The starting design is a 118-residue nanobody whose three CDR loops lie across helices, strands and loops of its target, the KH type-2 domain of small ribosomal subunit protein uS3 from Treponema pallidum.

Target: IRSMIRSFPECKNADIAEVEIVRHPQRVTVVMHTARPGVVIGAKGVNIEKIGAEVQKRLNKKVQIKVKEIK

Starting design: EVQLVESGGGLVQPGGSLRLSCAASGFNFLLWSMSWVRQAPGKGLEWIGRIDQDGDTKYNPSLQSLVTISRDNSKNTLYLQMNSLRAEDTATYYCARRHDAGPDFDYWGQGTTVTVSS

Computed backbone of the complex, before any changes:
Amino acid sequence: IRSMIRSFPECKNADIAEVEIVRHPQRVTVVMHTARPGVVIGAKGVNIEKIGAEVQKRLNKKVQIKVKEIK
Amino acid sequence: EVQLVESGGGLVQPGGSLRLSCAASGFNFLLWSMSWVRQAPGKGLEWIGRIDQDGDTKYNPSLQSLVTISRDNSKNTLYLQMNSLRAEDTATYYCARRHDAGPDFDYWGQGTTVTVSS
């Protein structure tokens, strides 16, 4: 999962420091720590929706993505 | 296409209660924080509060004793419970979408109108 997250162009460009994965019975929560949250989210959420859809497709589970800004 | 549709507005007596709904479609509801904003006739927008992806809420301090925001992720629905309504609570109520780490609200609903009158 971590390597998949880091492979997205939007995540590479955001300089992701850490990817945290929390597994629940019916969903997976991905926490991305980045200095550039706007790059991960994208204009009108285009990037984060794309990432969420692909991760959900590959895991066959609902996916929650949290983006945490680091300084 | 992203859609936010508010409902549940109407006429209510002073002291009454009302629950508004916001049906969300066209996006992954779990990815977003959701907010309620209202606009009284002839007034500017007033932020009511927001509920984040985990269900944690923040409210406008002047309203927090009167309102409760909740969400049902299985139904893609946002709720606003209002109690002890007064005439000054007469307004159009909107739901809006934002990511907590993102900038401003990017999508808004059409609004539902609440009138508090005897």

All structures and binding outcomes here are computed, not measured. Numbering is sequential along each chain, with no antibody scheme.

In CDR1, N28, L30, L31 and W32 cover target residues G45, I48, E49, K62, Q64 and I65. In CDR2, Q53 and D54 meet the target strand from Q64 to K66. In CDR3, H99 and A101 share the target's nonpolar I41, I48 and V67, while R97 and Y107 hold its K44. Each variant is made from the best design so far.

Problem: L30 rests against target K62, and D54 forms a salt bridge with target K66. Is predicted binding tighter or looser after L30T and D54W?

Solution: Looser, and the variant cannot be placed reliably. Losing the charge pair or shrinking the leucine could each be responsible.

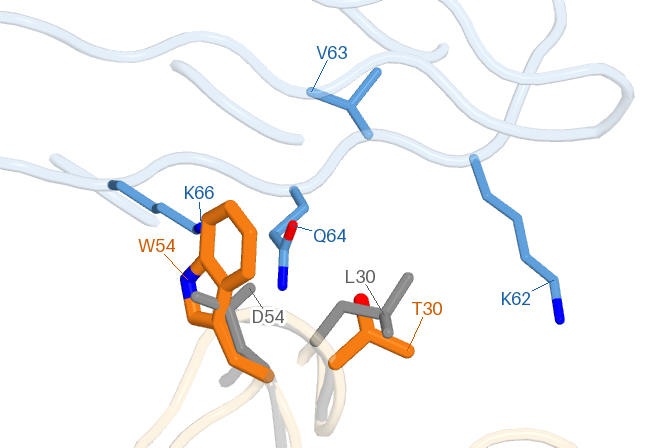
L30T and D54W are laid onto the earlier design's pose, with old side chains gray, new ones orange, and target K62, V63, Q64 and K66 blue. These views use one predicted model apiece and draw its polar contacts as dashes; the text goes by what most predictions agree on, which may be fewer bonds.

Problem: Q53 contacts target Q64 and hydrogen-bonds to the I65 backbone, while D106 grazes target K44 and G45. With Q53D and D106W, does modelled binding go down?

Solution: Yes, it drops, and the pose is uncertain. Aspartate may be too short to replace glutamine, or tryptophan too bulky beside the target loop.

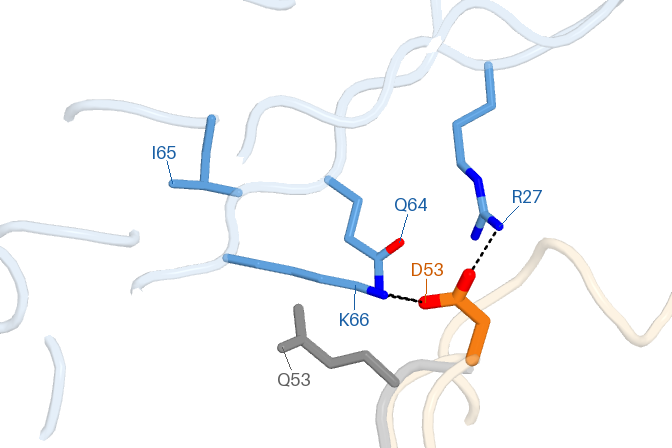
Q53D is shown with target R27, Q64, I65 and K66.

Problem: D54W replaces the partner of target K66, and D106T alters a residue skimming target K44 and G45. How is this variant expected to bind?

Solution: More weakly than the starting design, with no dependable pose. Both variants containing D54W lose ground, which suggests the salt bridge matters, though neither isolates it.

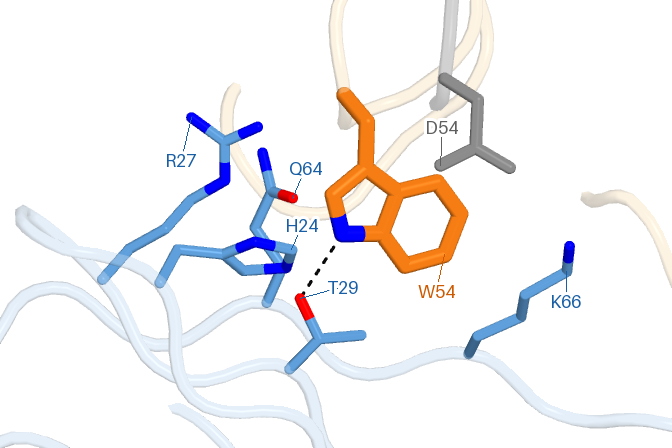
D54W is shown with target H24, R27, T29, Q64 and K66.

Problem: L31 lies against target E49, Q64 and I65, and G102 hardly reaches target I41. Would L31I with G102A hurt the predicted grip?

Solution: No, it would improve it, and both replacements carry forward. I31 settles on target I48 and I65, while A102 remains marginal. Elsewhere, L30 picks up target Q64 and D106 engages target K44. Isoleucine's branching may suit this nonpolar patch, although alanine could also help by steadying CDR3.

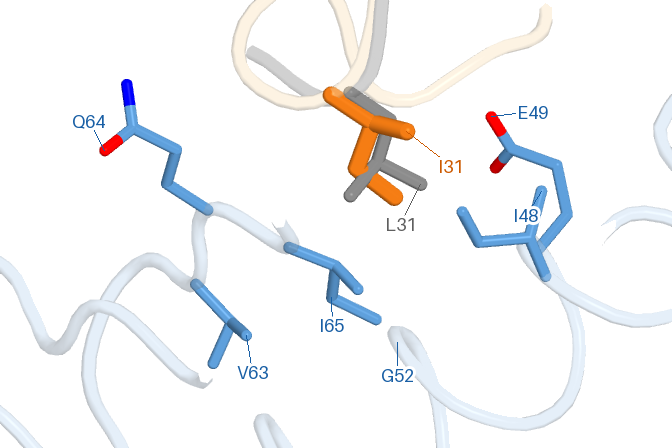
L31I is shown with target I48, E49, Q64 and I65.

Problem: R97 hydrogen-bonds to the backbone of target K44, and A102 brushes target I41. With R97S and A102S, is the binder predicted to become less sticky?

Solution: Yes, far less sticky. No trustworthy pose emerges, but serine is probably too short to supply arginine's hydrogen bond.

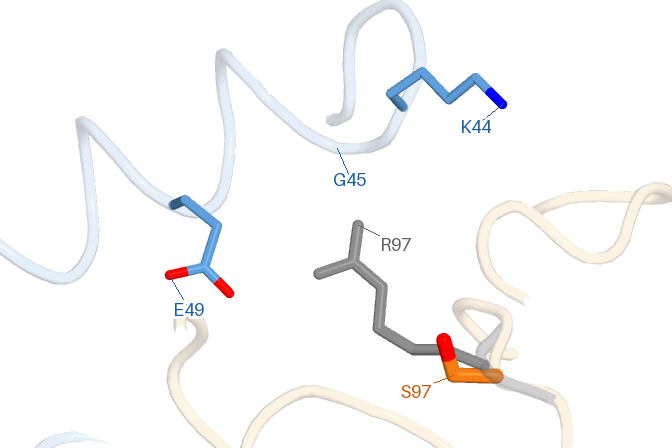
R97S is shown with target K44, G45 and E49.

Problem: N28 hydrogen-bonds through its backbone to target E49, and through its side chain to the target's V63 backbone. Is N28I better, worse or the same for computed binding?

Solution: Better, so it is kept. I28 retains the E49 bond and spreads over target E49, G52, A53, Q56 and V63, while D54 gains a hydrogen bond to target Q64. Covering this surface between helix and strand apparently outweighs the lost polar contact.

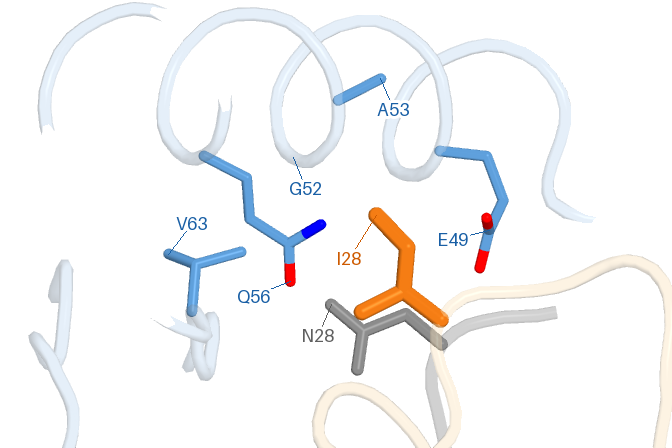
N28I is shown with target E49, G52, A53, Q56 and V63.

Problem: Q53 bonds to target Q64 and the I65 backbone, while A102 only skims target I41. Is modelled binding tighter or looser after Q53T and A102M?

Solution: Tighter, and both join the best design so far. T53 trades the I65 bond for a side-chain bond to target Q64, and M102 reaches target G38 and I41, though I28 leaves target A53. Either threonine's hydroxyl or methionine's nonpolar reach could explain the gain.

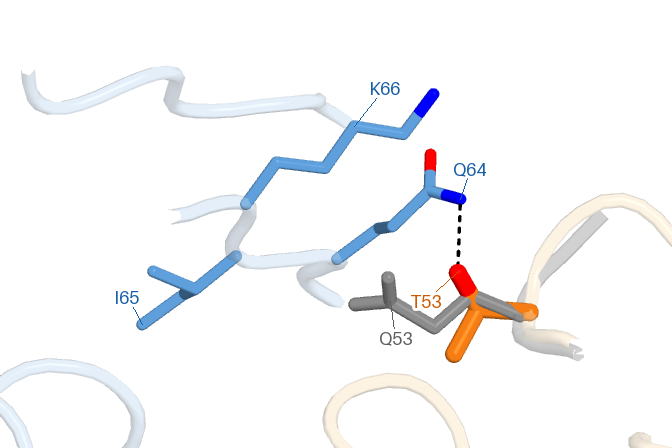
Q53T is shown with target Q64, I65 and K66.

Problem: I28 covers target E49, G52, Q56 and V63, and M102 covers target G38 and I41. With I28S and M102V, does predicted binding go down?

Solution: Yes, it drops. S28 only hydrogen-bonds to target E49, and V102 keeps only target I41. Both smaller side chains probably bury less surface.

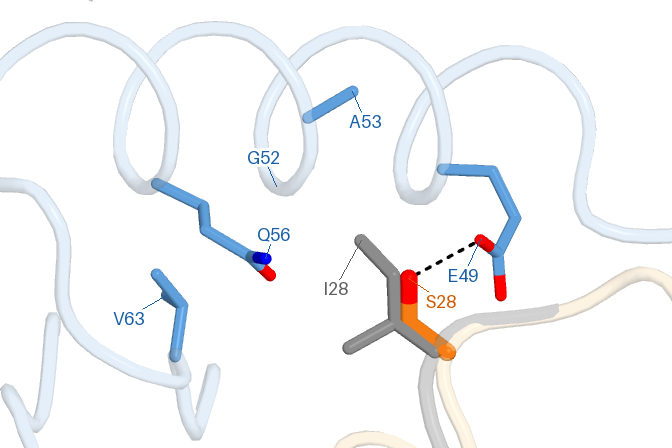
I28S is shown with target E49, G52, Q56 and V63.

Problem: F27 grazes target E49, while H99 touches target I41, I48, K66 and V67 and bonds to the I65 backbone. How does modelled binding with F27Y and H99I compare with the best design so far?

Solution: It is much weaker. Y27 stays peripheral, I99 retains only target I41, and W32 loses target I48. Isoleucine lacks histidine's flat, hydrogen-bonding ring, a likely cost, though the tyrosine may contribute.

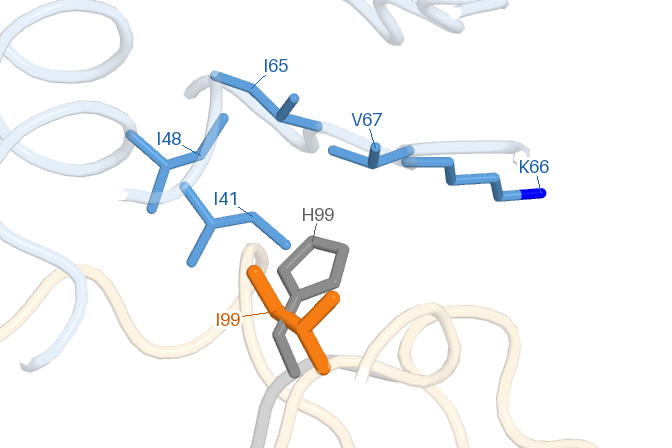
H99I is shown with target I41, I48, I65, K66 and V67.

Problem: F27 lightly touches target E49, and D106 leans on target K44, bonding to it through the binder's backbone. Would F27Y with D106Q hurt the expected grip?

Solution: Yes, it would weaken it greatly. Q106 still touches target K44 but loses the bond, and H99 loses target I48 and I65. CDR3 may have shifted, but F27Y, shared with the previous variant, is also a suspect.

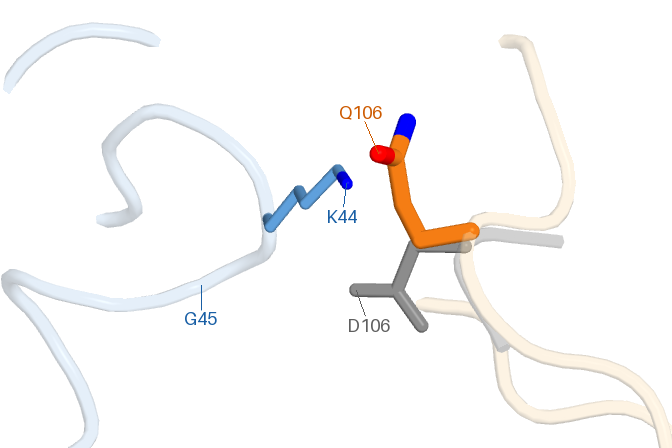
D106Q is shown with target K44 and G45.

Problem: I31 nestles against target I48 and I65. With I31T, is the binder predicted to become less sticky?

Solution: Yes, far less. T31 keeps both neighbours and even bonds to the target's I65 backbone, but I28 loses target V63 and the T53 side chain loses target Q64. A hydroxyl seems a poor substitute for hydrocarbon in this nonpolar patch.

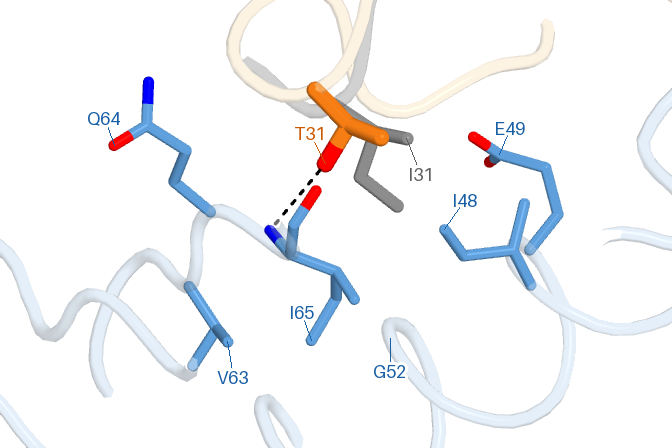
I31T is shown with target I48, V63, Q64 and I65.

Problem: A101 sits on target V67, and D106 holds target K44. Is A101D with D106G better, worse or the same for computed binding?

Solution: Much worse. D101 meets target P37 and lies near the like charge of target E69, G106 makes no lasting contact, and H99 loses much of its hold. Repulsion and a more flexible CDR3 are both plausible causes.

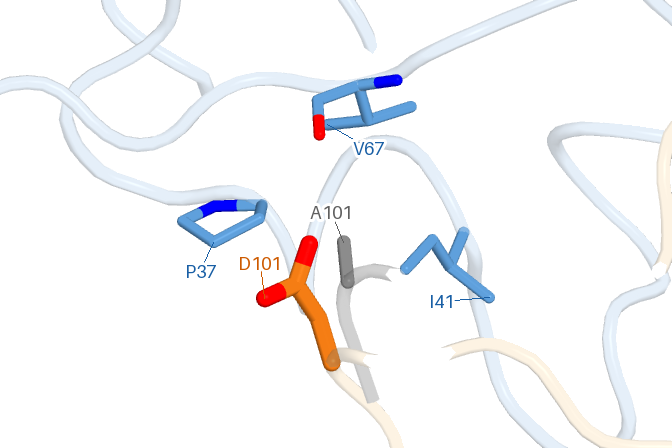
A101D is shown with target P37, I41 and V67.

Problem: I28 spans target E49, G52, Q56 and V63, and I31 meets target I48 and I65. Is predicted binding tighter or looser after I28V and I31L?

Solution: Far looser. V28 reaches only target E49 and A53, while L31 exchanges target I48 for E49 and Q64. Both remain hydrophobic, so length and branching appear to matter too.

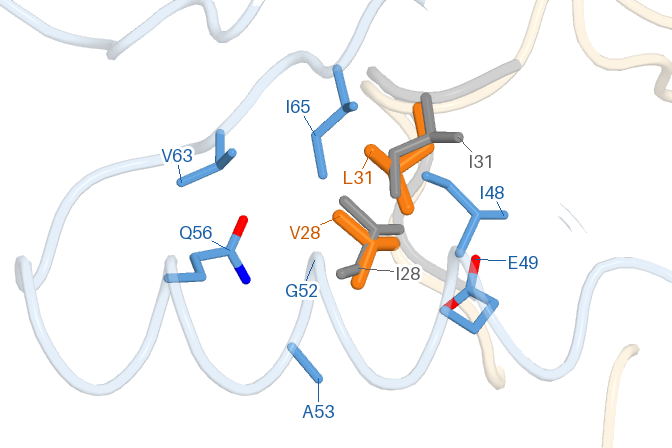
I28V and I31L are shown with target I48, E49, G52, Q56, V63 and I65.

Problem: F27 brushes target E49, and T53 touches and hydrogen-bonds to target Q64. With F27H and T53S, does modelled binding go down?

Solution: Yes, it drops. H27 scarcely meets the target, and S53 keeps its side-chain contacts with target Q64 but loses its backbone bond. Threonine's methyl may help position CDR2, or the cost may lie in losing phenylalanine.

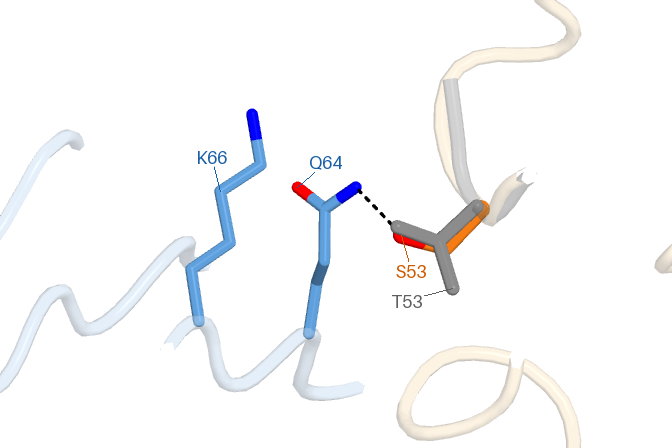
T53S is shown with target Q64 and K66.

Problem: F27 makes only glancing contact with target E49. How is the F27K variant expected to bind compared with the best design so far?

Solution: Much more weakly. The K27 backbone bonds to target E49, but I28 no longer presses on target E49 or V63, and H99 loses target I48. Phenylalanine's own target contact cannot explain this, so its ring may support CDR1 from within.

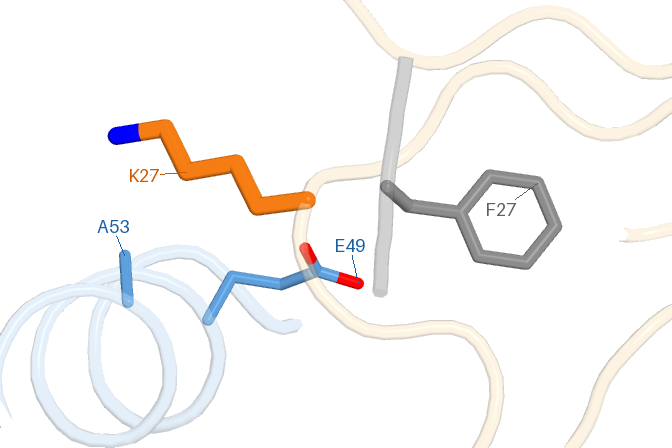
F27K is shown with target E49 and A53.

Problem: I28 covers target E49, G52, Q56 and V63, while W32 lies on target G45 and I48 and bonds to E49. Would I28N with W32Y hurt the predicted grip?

Solution: Yes, severely. N28 trades packing for a bond to the target's V63 backbone, and Y32 holds target E49 but leaves G45 and I48. Asparagine has already fared worse than isoleucine here, and the smaller ring may add to the loss.

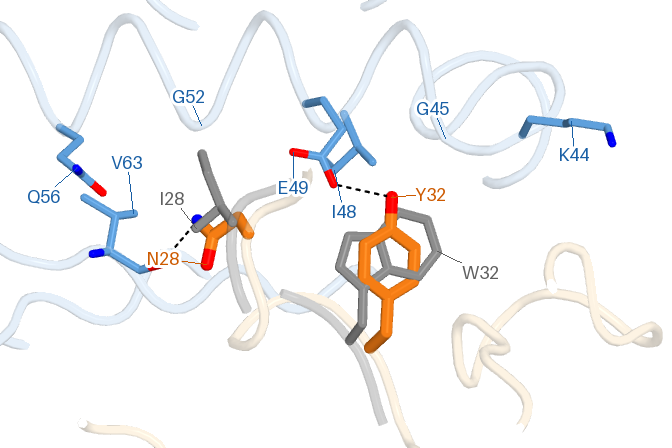
I28N and W32Y are shown with target G45, I48, E49, G52, Q56 and V63.

The best design overall carries N28I, L31I, Q53T and G102M, the last by way of alanine. Its interface is modelled with confidence, and it is predicted to bind far better than the starting design.

Final design: EVQLVESGGGLVQPGGSLRLSCAASGFIFLIWSMSWVRQAPGKGLEWIGRIDTDGDTKYNPSLQSLVTISRDNSKNTLYLQMNSLRAEDTATYYCARRHDAMPDFDYWGQGTTVTVSS

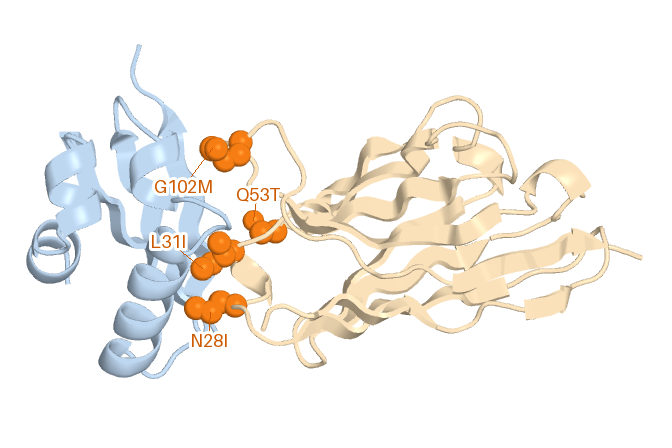
The final complex is shown with the target pale blue, the binder pale orange, and side chains that differ from the start as orange spheres.

The predictions favor closely fitted nonpolar side chains between the target's helix and strand. Isoleucine at binder positions 28 and 31 has the clearest support, covering target G52, Q56 and V63, and target I48 and I65, respectively. They also favor keeping the binder's F27, despite its slight contact.

Evidence elsewhere comes from paired replacements and is less certain. It favors a broad ring, W32, over target G45 and I48, a hydrogen-bonding ring, H99, beside target I65, and the long, nonpolar M102 on target G38 and I41. Around them, T53 bonds to target Q64, the acidic D54 pairs with target K66, and R97 and D106 hold target K44. The predictions discourage smaller or polar residues at binder positions 28 and 31, an acid at 101 near target E69, and giving up good packing for an extra hydrogen bond.